The starting design was a 115-residue nanobody (VHH) that sat across several strands and neighbouring loops of its target, a DUF1579 domain-containing protein from Pseudomonadota. All structures were computed, and the effect of each substitution was inferred from a model's assessment of the interface, without any measurement.

Target sequence: MNPVDRFSIETHAGPYESWPGRSRVLVGGRPADVTVPGYTLLRQFETRAGYLLVTDYDCPFEEAVTFSLLSKDLGKVLAQRTVGAMYGSYWLDDVTWTDERRFTATFVDVDGRWEFTIRDWSLPFVFSRLKMARVASSDRA

Starting nanobody: QLQLVESGGGLVQAGGSMRLSCAASRNVNFNQAGWHRQAPGKQRELVAKIGNINTYYADSVKGRFTISRDNTKNTVYLQMNSLKVEDTAVYYCAAASPSSTYLYWGQGTQVTVSS

Predicted structure:
Amino acid sequence: MNPVDRFSIETHAGPYESWPGRSRVLVGGRPADVTVPGYTLLRQFETRAGYLLVTDYDCPFEEAVTFSLLSKDLGKVLAQRTVGAMYGSYWLDDVTWTDERRFTATFVDVDGRWEFTIRDWSLPFVFSRLKMARVASSDRA
Amino acid sequence: QLQLVESGGGLVQAGGSMRLSCAASRNVNFNQAGWHRQAPGKQRELVAKIGNINTYYADSVKGRFTISRDNTKNTVYLQMNSLKVEDTAVYYCAAASPSSTYLYWGQGTQVTVSS
Repeated sequence: MNPVDRFSIETHAGPYESWPGRSRVLVGGRPADVTVPGYTLLRQFETRAGYLLVTDYDCPFEEAVTFSLLSKDLGKVLAQRTVGAMYGSYWLDDVTWTDERRFTATFVDVDGRWEFTIRDWSLPFVFSRLKMARVASSDRA
Repeated sequence: QLQLVESGGGLVQAGGSMRLSCAASRNVNFNQAGWHRQAPGKQRELVAKIGNINTYYADSVKGRFTISRDNTKNTVYLQMNSLKVEDTAVYYCAAASPSSTYLYWGQGTQVTVSS
């Protein structure tokens, strides 16, 4: 999968504590019809299913990193997964693609990894287009 | 290929000060930038990071170290004051932009604090 350089997300006015929890996606600076959680765009990739955007809140105390799969026409969010704030101020390290549909995410100084699979399809209320599984290093030792 | 190059390390007496620099090989808009360190026989640890909104410092360096950046020079700085022997380590710059796949790492610069 190839990183792209066409997306950004809106900036918010006023104090950080007053900002809404989602930000509008911009394409070449122009608004799209979708929003994502977070205030900072960390990574962006083109995939066969659409675009994967990775965002966080840039929060010094608790962090949540969200992986959002957008449709190719940028009309909707196909799937969304969040790695929670249990990791404090940790950083997204790498997003490594093992094939066209699978990637892993690691965080600096966080043990283990998160494995993701982009499914070919989904069923509402049954399963998501984006499967996420945590693999701890101790489970593999 | 983007490269990060650290400079400014060396030998300093305890209580002294030192400024590290981390320069990118080309113009990029970093949304993640920071400094890590690794002492001999220890795991690498985050020292400080600077994003678009907030900064973060490890407890062991709060009040003594200051991270900053100059986007016009594509450079990240670490000002280290009141240095202690336990600050002795190789210091690595790390950074990424929204179009990155990886968090990029410099080769490291040695900081040695003598008592």

Residues are numbered sequentially along each chain, with no antibody scheme. The binder's CDR3 made backbone-to-backbone hydrogen bonds with target Gln44, Asp93 and Val95, while CDR2 lay against the target loop carrying Asp58 and Pro60. Binder Gln32 in CDR1, His36 in the framework and Lys49 in CDR2 gathered around target Trp91. This design was the initial lead.

The first variant combined G34P and L103F. Binder Gly34 had grazed target Trp91, while Leu103 had rested on target Trp91 and Asp93, its backbone hydrogen-bonded to Asp93 and Asp94. Introduced into the current lead, the pair produced a large loss in predicted binding. The binder could not be placed reliably. Proline may have strained the backbone, or the phenyl ring may have been too bulky.

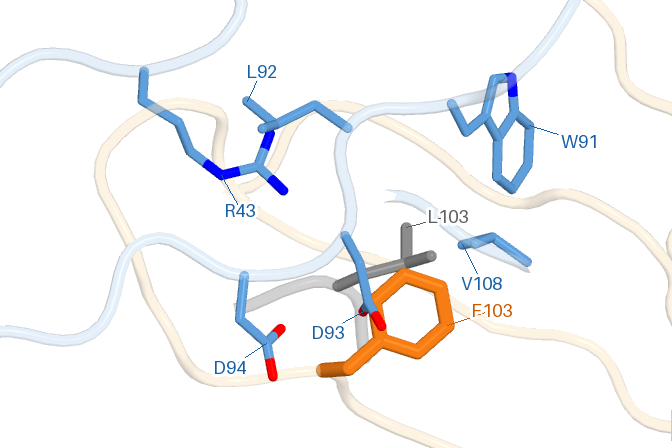
L103F, overlaid on the earlier pose near target Trp91, Asp93 and Asp94, with the old side chain gray, the new one orange and target residues blue. Throughout, dashed lines are the polar contacts of just the one model drawn; the text counts only contacts that most of the models share.

N54Q came with P98R. Binder Asn54 had hydrogen-bonded to target Asp58 and touched Pro60; binder Pro98 had leaned on target Leu41 and paired backbones with Gln44. The prediction made this variant a loser for binding by a wide margin. No dependable pose emerged, so neither of the longer side chains could be singled out.

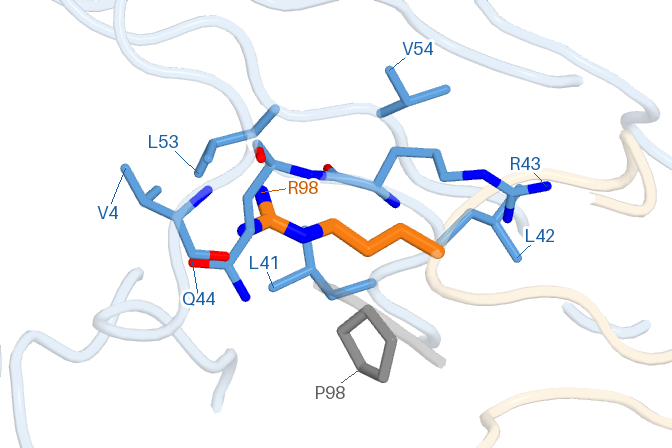
P98R, overlaid on the earlier pose near target Leu41, Arg43 and Gln44.

K49E reversed the charge of a binder residue that had lain against target Trp91. With it, the binder was expected to bind far less tightly, and its placement became uncertain. Lysine offers an aromatic ring both a hydrocarbon stem and a positive charge, and the shorter, negative glutamate was probably a poor substitute.

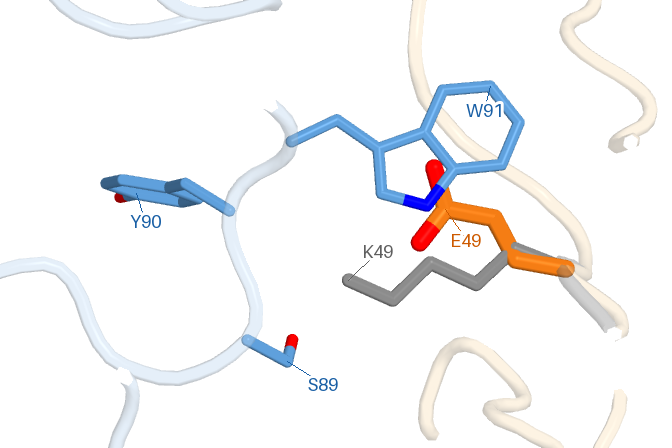
K49E, overlaid on the earlier pose beside target Ser89, Tyr90 and Trp91.

Y102F and L103D altered neighbours in CDR3, where the tyrosine had contacted target Asp94 and the leucine target Trp91 and Asp93. Their effect on modelled binding was strongly detrimental, leaving no trustworthy pose. A carboxylate beside two target aspartates would plausibly be repelled, though the missing tyrosine hydroxyl could also have mattered.

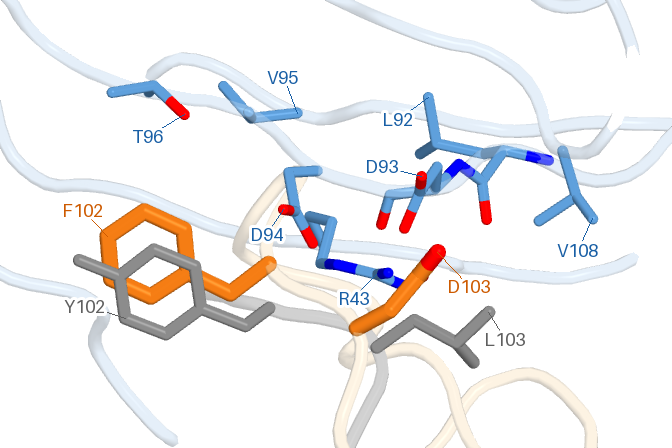
L103D and Y102F, overlaid on the earlier pose near target Asp93, Asp94 and Val108.

A33V enlarged a CDR1 residue that had only brushed target Trp91. In the current lead, it caused a steep drop in predicted binding. There was no reliable complex to inspect, but a branched side chain may have disturbed the binder segment facing that tryptophan.

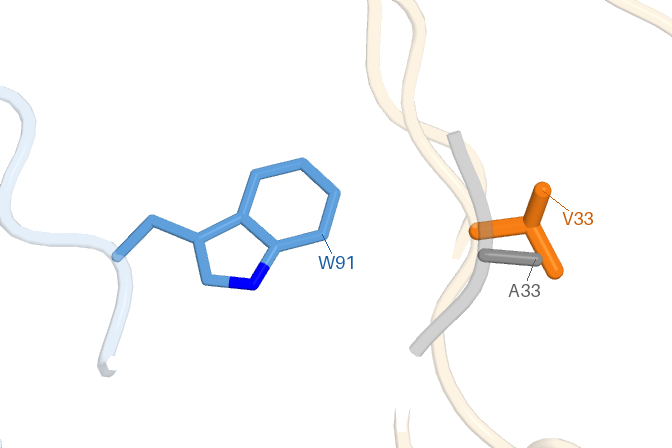
A33V beside target Trp91.

A33Y and Y102W put large rings at binder Ala33, at the fringe of target Trp91, and binder Tyr102, against target Asp94. As computed, this pair was a heavy loser for binding, with no well-defined pose. Limited room at binder position 33 would fit both this and the valine result, although the new tryptophan's share was unknown.

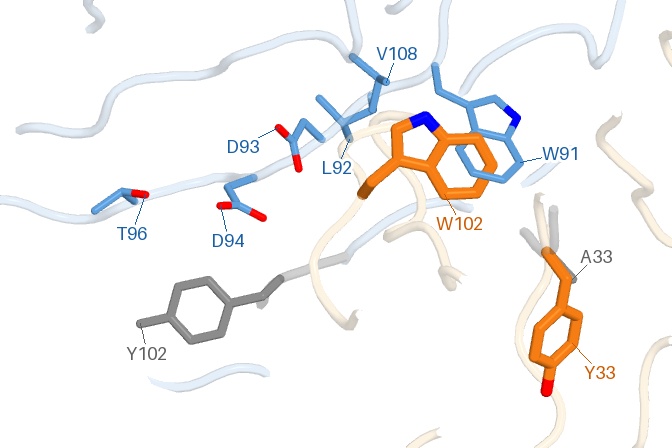
Y102W and A33Y, overlaid on the earlier pose near target Trp91, Asp94 and Thr96.

I53L was paired with P98E. Binder Ile53 had nestled against target Tyr16, Trp19 and Asp58, and binder Pro98 against target Leu41. With both changes, the binder was expected to bind less tightly. The leucine kept target Trp19 and Asp58 but exchanged Tyr16 for Tyr39 and Thr40, while the glutamate preserved the proline's contacts. The cost may have come from the altered fit in CDR2 or from losing proline's rigidity in CDR3.

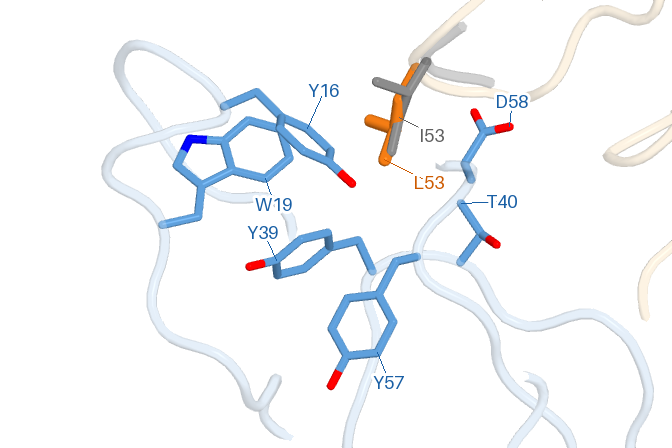
I53L among target Tyr16, Trp19, Tyr39, Thr40 and Asp58.

A94I and T101S both fell in CDR3. Binder Ala94 had scarcely reached target Trp91, and binder Thr101 had touched target Phe45 while pairing backbones with Val95. The effect on predicted binding was favorable, and this variant became the current lead. The isoleucine settled against target Trp91, which binder His36 no longer contacted. The serine kept the threonine's contacts and added a backbone hydrogen bond to target Arg43. From this variant alone, either substitution could have explained the gain.

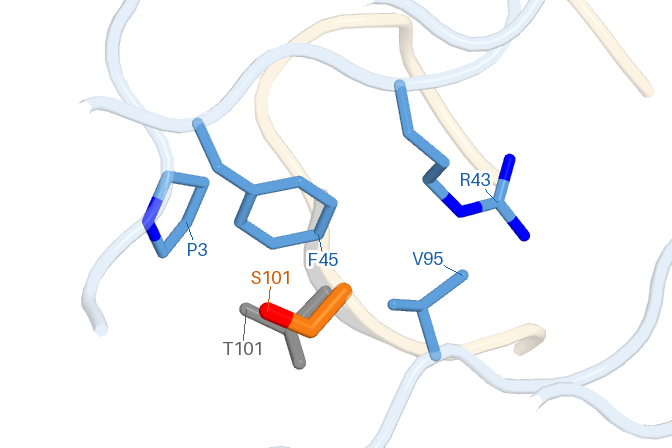
T101S with target Pro3, Arg43, Phe45 and Val95.

Q32V was tested with Y56K. Binder Gln32 had contacted target Leu42 and Trp91 and hydrogen-bonded to Arg43 and the Leu92 backbone; binder Tyr56 had rested on target Pro60. Added to the current lead, they produced a large loss in computed binding, and no pose could be trusted. Valine cannot make glutamine's side-chain hydrogen bonds, a likely cost, but removing the ring from target Pro60 may have contributed.

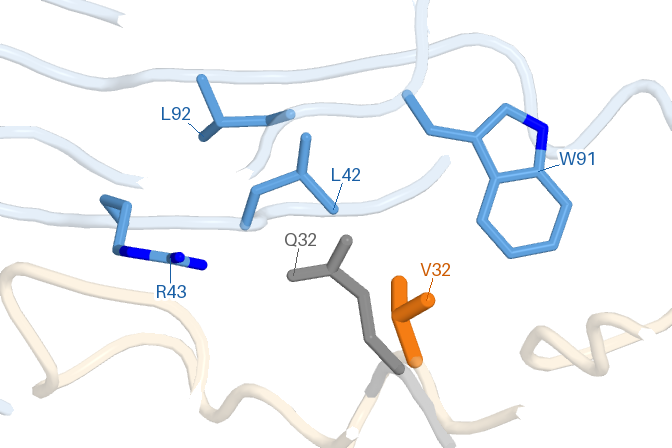
Q32V with target Leu42, Arg43, Trp91 and Leu92.

S101F and L103I replaced binder Ser101, which had met target Arg43, Phe45 and Val95, and binder Leu103, whose backbone had bonded to target Asp93 and Asp94. The model marked the combination as a loser for binding, and by a long way. The phenylalanine reached target Pro3 and Trp97 but gave up the Arg43 bond. The isoleucine touched target Trp91 and Asp93 without either backbone bond, and binder Ser99 left target Asp5. Extra nonpolar contact apparently did not make up for a poorly seated CDR3 backbone.

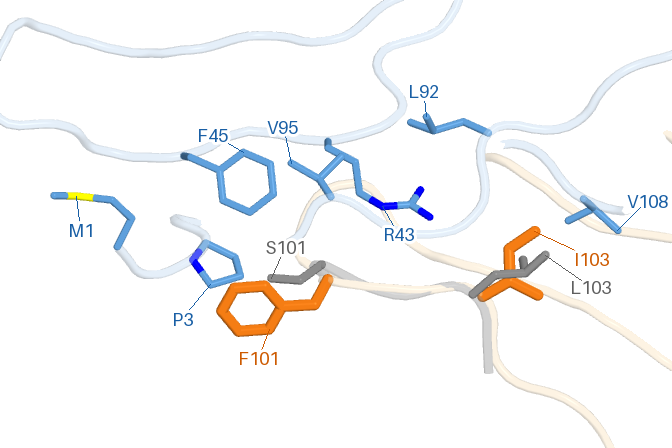
S101F and L103I near target Pro3, Arg43, Phe45 and Val95.

N31S accompanied S97Y. Binder Asn31 had touched target Leu42 and hydrogen-bonded to the backbone of Leu41 and Leu42, while binder Ser97 had skimmed target Leu42 and Arg43. With these substitutions, the binder was expected to bind more tightly, and both were carried into the current lead. The new serine kept the Leu42 contact without the hydrogen bonds, and the tyrosine only grazed the same target residue. The contacts did not explain the gain.

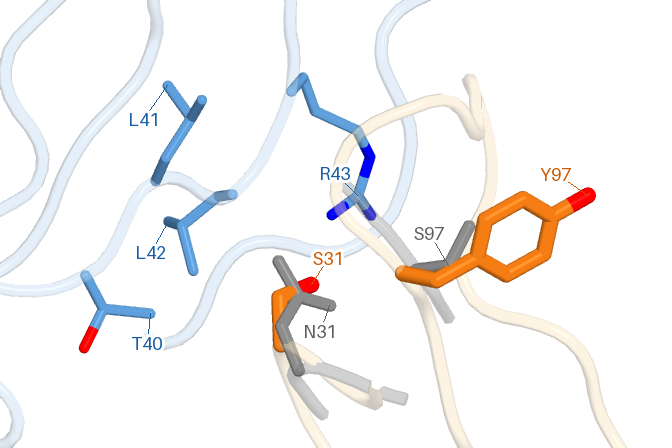
N31S and S97Y beside target Thr40, Leu41, Leu42 and Arg43.

I94A restored the original alanine where binder Ile94 had pressed on target Trp91. Its effect on modelled binding was favorable, making this the current lead. The alanine still contacted that tryptophan, binder His36 and Leu103 regained it, and binder Trp105 met target Val108. Binder Leu46 left the ring, and binder His36 lost a hydrogen bond to target Asp109. The smaller residue probably let its neighbours close in, which suggested that T101S had driven the earlier joint gain.

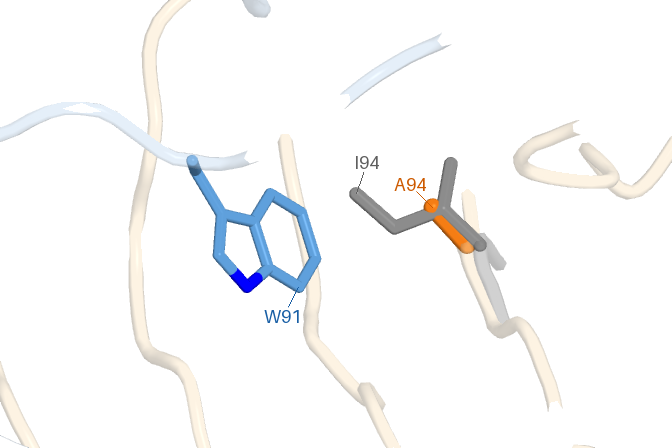
I94A beside target Trp91.

S100D placed an acid at binder Ser100, whose backbone had hydrogen-bonded to target Arg43. Introduced into the current lead, it brought a large loss in predicted binding. The backbone bond survived, but no salt bridge formed. Binder Gln32 switched its hydrogen bonds from target Arg43 and Leu92 to Asp56 and Trp91, and binder Ser31 left target Leu42. The charge seemed to have unsettled the network around the arginine.

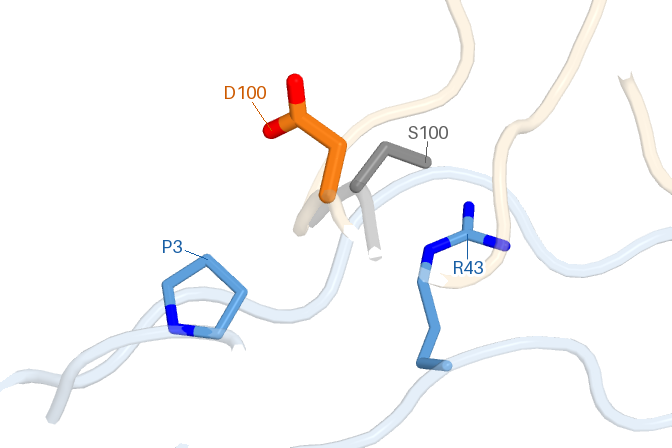
S100D with target Pro3 and Arg43.

G34D and K49W changed two binder neighbours of target Trp91, the glycine in marginal contact and the lysine lying against it. In the prediction, this pair lost badly for binding. The binder adopted a different pose, with the aspartate salt-bridged to target Arg24 but near the like charge of target Asp33, and the tryptophan against target Glu10, Arg24, Leu26 and Pro31. Those contacts probably reflected a binder that no longer fitted its original site.

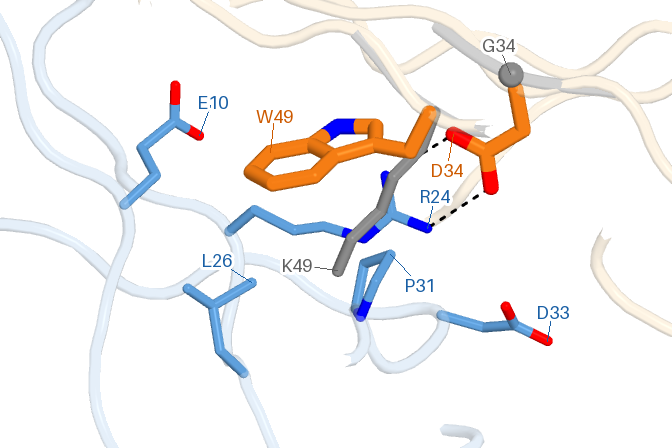
K49W and G34D near target Glu10, Arg24, Leu26, Pro31 and Asp33, with the old binder overlaid on the new pose.

Y102H and L103V substituted the binder's tyrosine on target Asp94 and its leucine on target Trp91 and Asp93. With them, the binder was expected to bind much less tightly. Both new side chains kept those partners, but the valine lacked the backbone bond to target Asp94, and binder Gln32 lost its bonds to target Arg43 and Leu92. As with isoleucine, branching next to the backbone may have shifted CDR3, though the histidine could not be excluded.

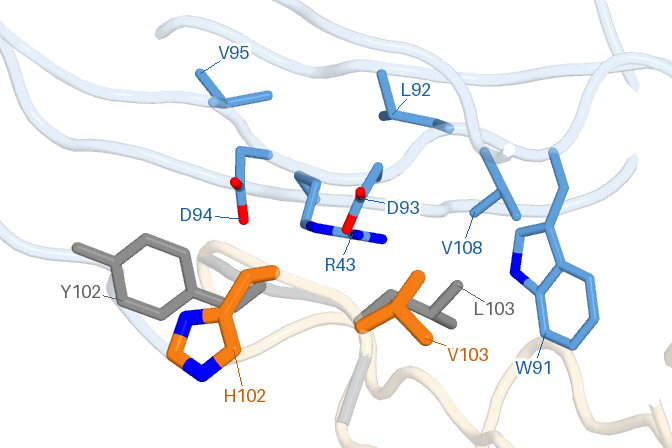
L103V and Y102H near target Arg43, Trp91, Asp93 and Asp94.

Y102R and L103A changed the same binder pair, which had lain along target Trp91, Asp93 and Asp94. The computed effect on binding was severely detrimental. The arginine hardly reached the target aspartates despite its opposite charge, and the alanine retained only the backbone pairing with target Asp93. Lost side-chain packing at both positions was the likely cause.

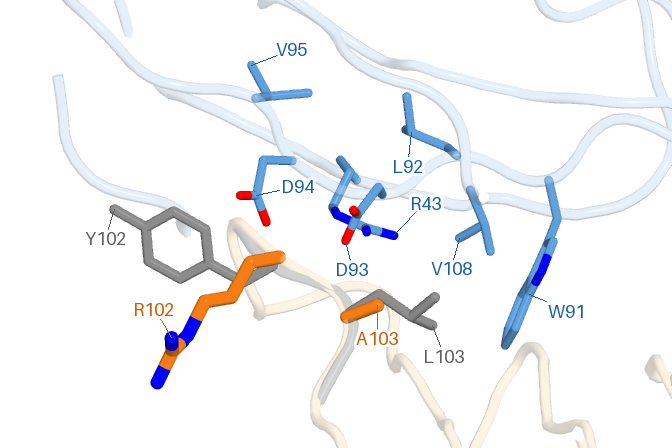
L103A and Y102R near target Arg43, Trp91, Asp93 and Asp94.

G51R was combined with Y102T. Binder Gly51 had lightly touched target Asp58, and binder Tyr102 had covered target Asp94. In the current lead, the two produced a sharp fall in predicted binding. The arginine gained a salt bridge to target Glu63 and the threonine a hydrogen bond to target Asp94, yet binder Ser101 and Leu103 lost their backbone bonds to target Arg43 and Asp94, respectively. Those losses may have outweighed the new polar contacts.

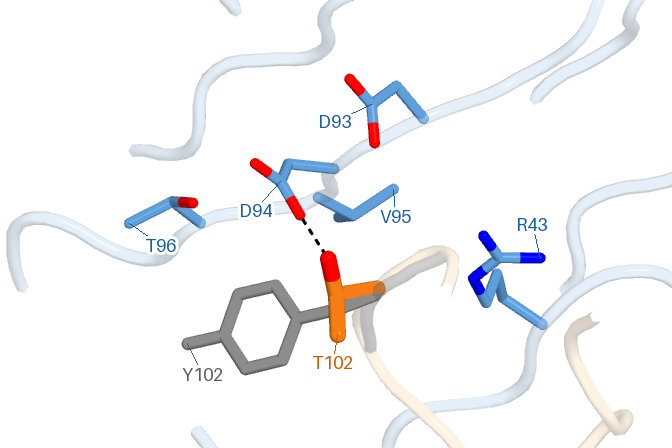
Y102T with target Arg43, Asp93, Asp94, Val95 and Thr96.

I53W and A94Y introduced aromatics at binder Ile53, which had contacted target Trp19 and Asp58, and binder Ala94, which had contacted target Trp91. As modelled, the variant was a decisive loser for binding, far behind the current lead and without a credible pose. Crowding was plausible at either site, and would fit the preference for alanine over isoleucine at binder position 94.

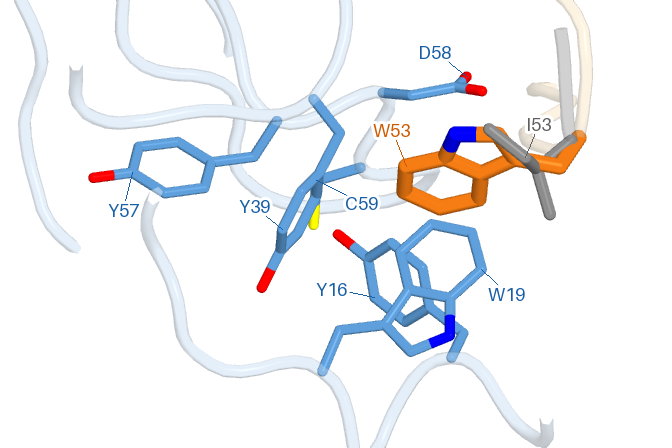
I53W, overlaid on the earlier pose near target Tyr16, Trp19, Tyr39 and Asp58.

The best design overall carried N31S, S97Y and T101S, with binder position 94 back at alanine. Its predicted binding was far better than that of the start, and its interface was modelled with confidence.

Final nanobody: QLQLVESGGGLVQAGGSMRLSCAASRNVNFSQAGWHRQAPGKQRELVAKIGNINTYYADSVKGRFTISRDNTKNTVYLQMNSLKVEDTAVYYCAAAYPSSSYLYWGQGTQVTVSS

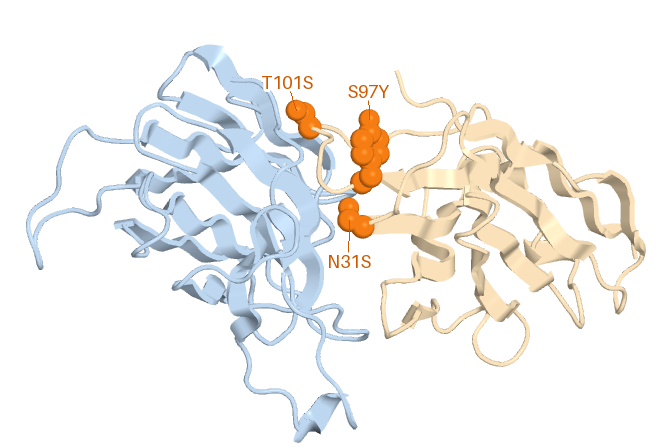
The whole final complex, with the target pale blue, the binder pale orange and the side chains that differ from the start as orange spheres.

The predictions favored a binder that fitted closely around target Trp91 while keeping its CDR3 backbone bonded to target Arg43, Gln44 and Asp93 through Val95. Around the tryptophan, that meant binder Gln32 for hydrogen bonding, His36 and the long, positive Lys49 for packing, and small residues at 33, 34 and 94. In CDR3, they favored Pro98, small neutral serines at 100 and 101, aromatic Tyr102 and aliphatic Leu103. In CDR2, the best design kept Ile53 against target Trp19, Asn54 bonded to target Asp58 and Tyr56 on target Pro60. Binder Ser31 and Tyr97 helped as a pair, for reasons the contacts left open. Only binder positions 33, 49, 94 and 100 were changed alone, so the other preferences were less certain.

The predictions disfavored acids at binder positions 49 and 100, added bulk beside target Trp91, and every variant that replaced binder Tyr102 or Leu103. A new salt bridge or extra aromatic contact did not improve predicted binding when CDR3 backbone hydrogen bonds were lost along with it.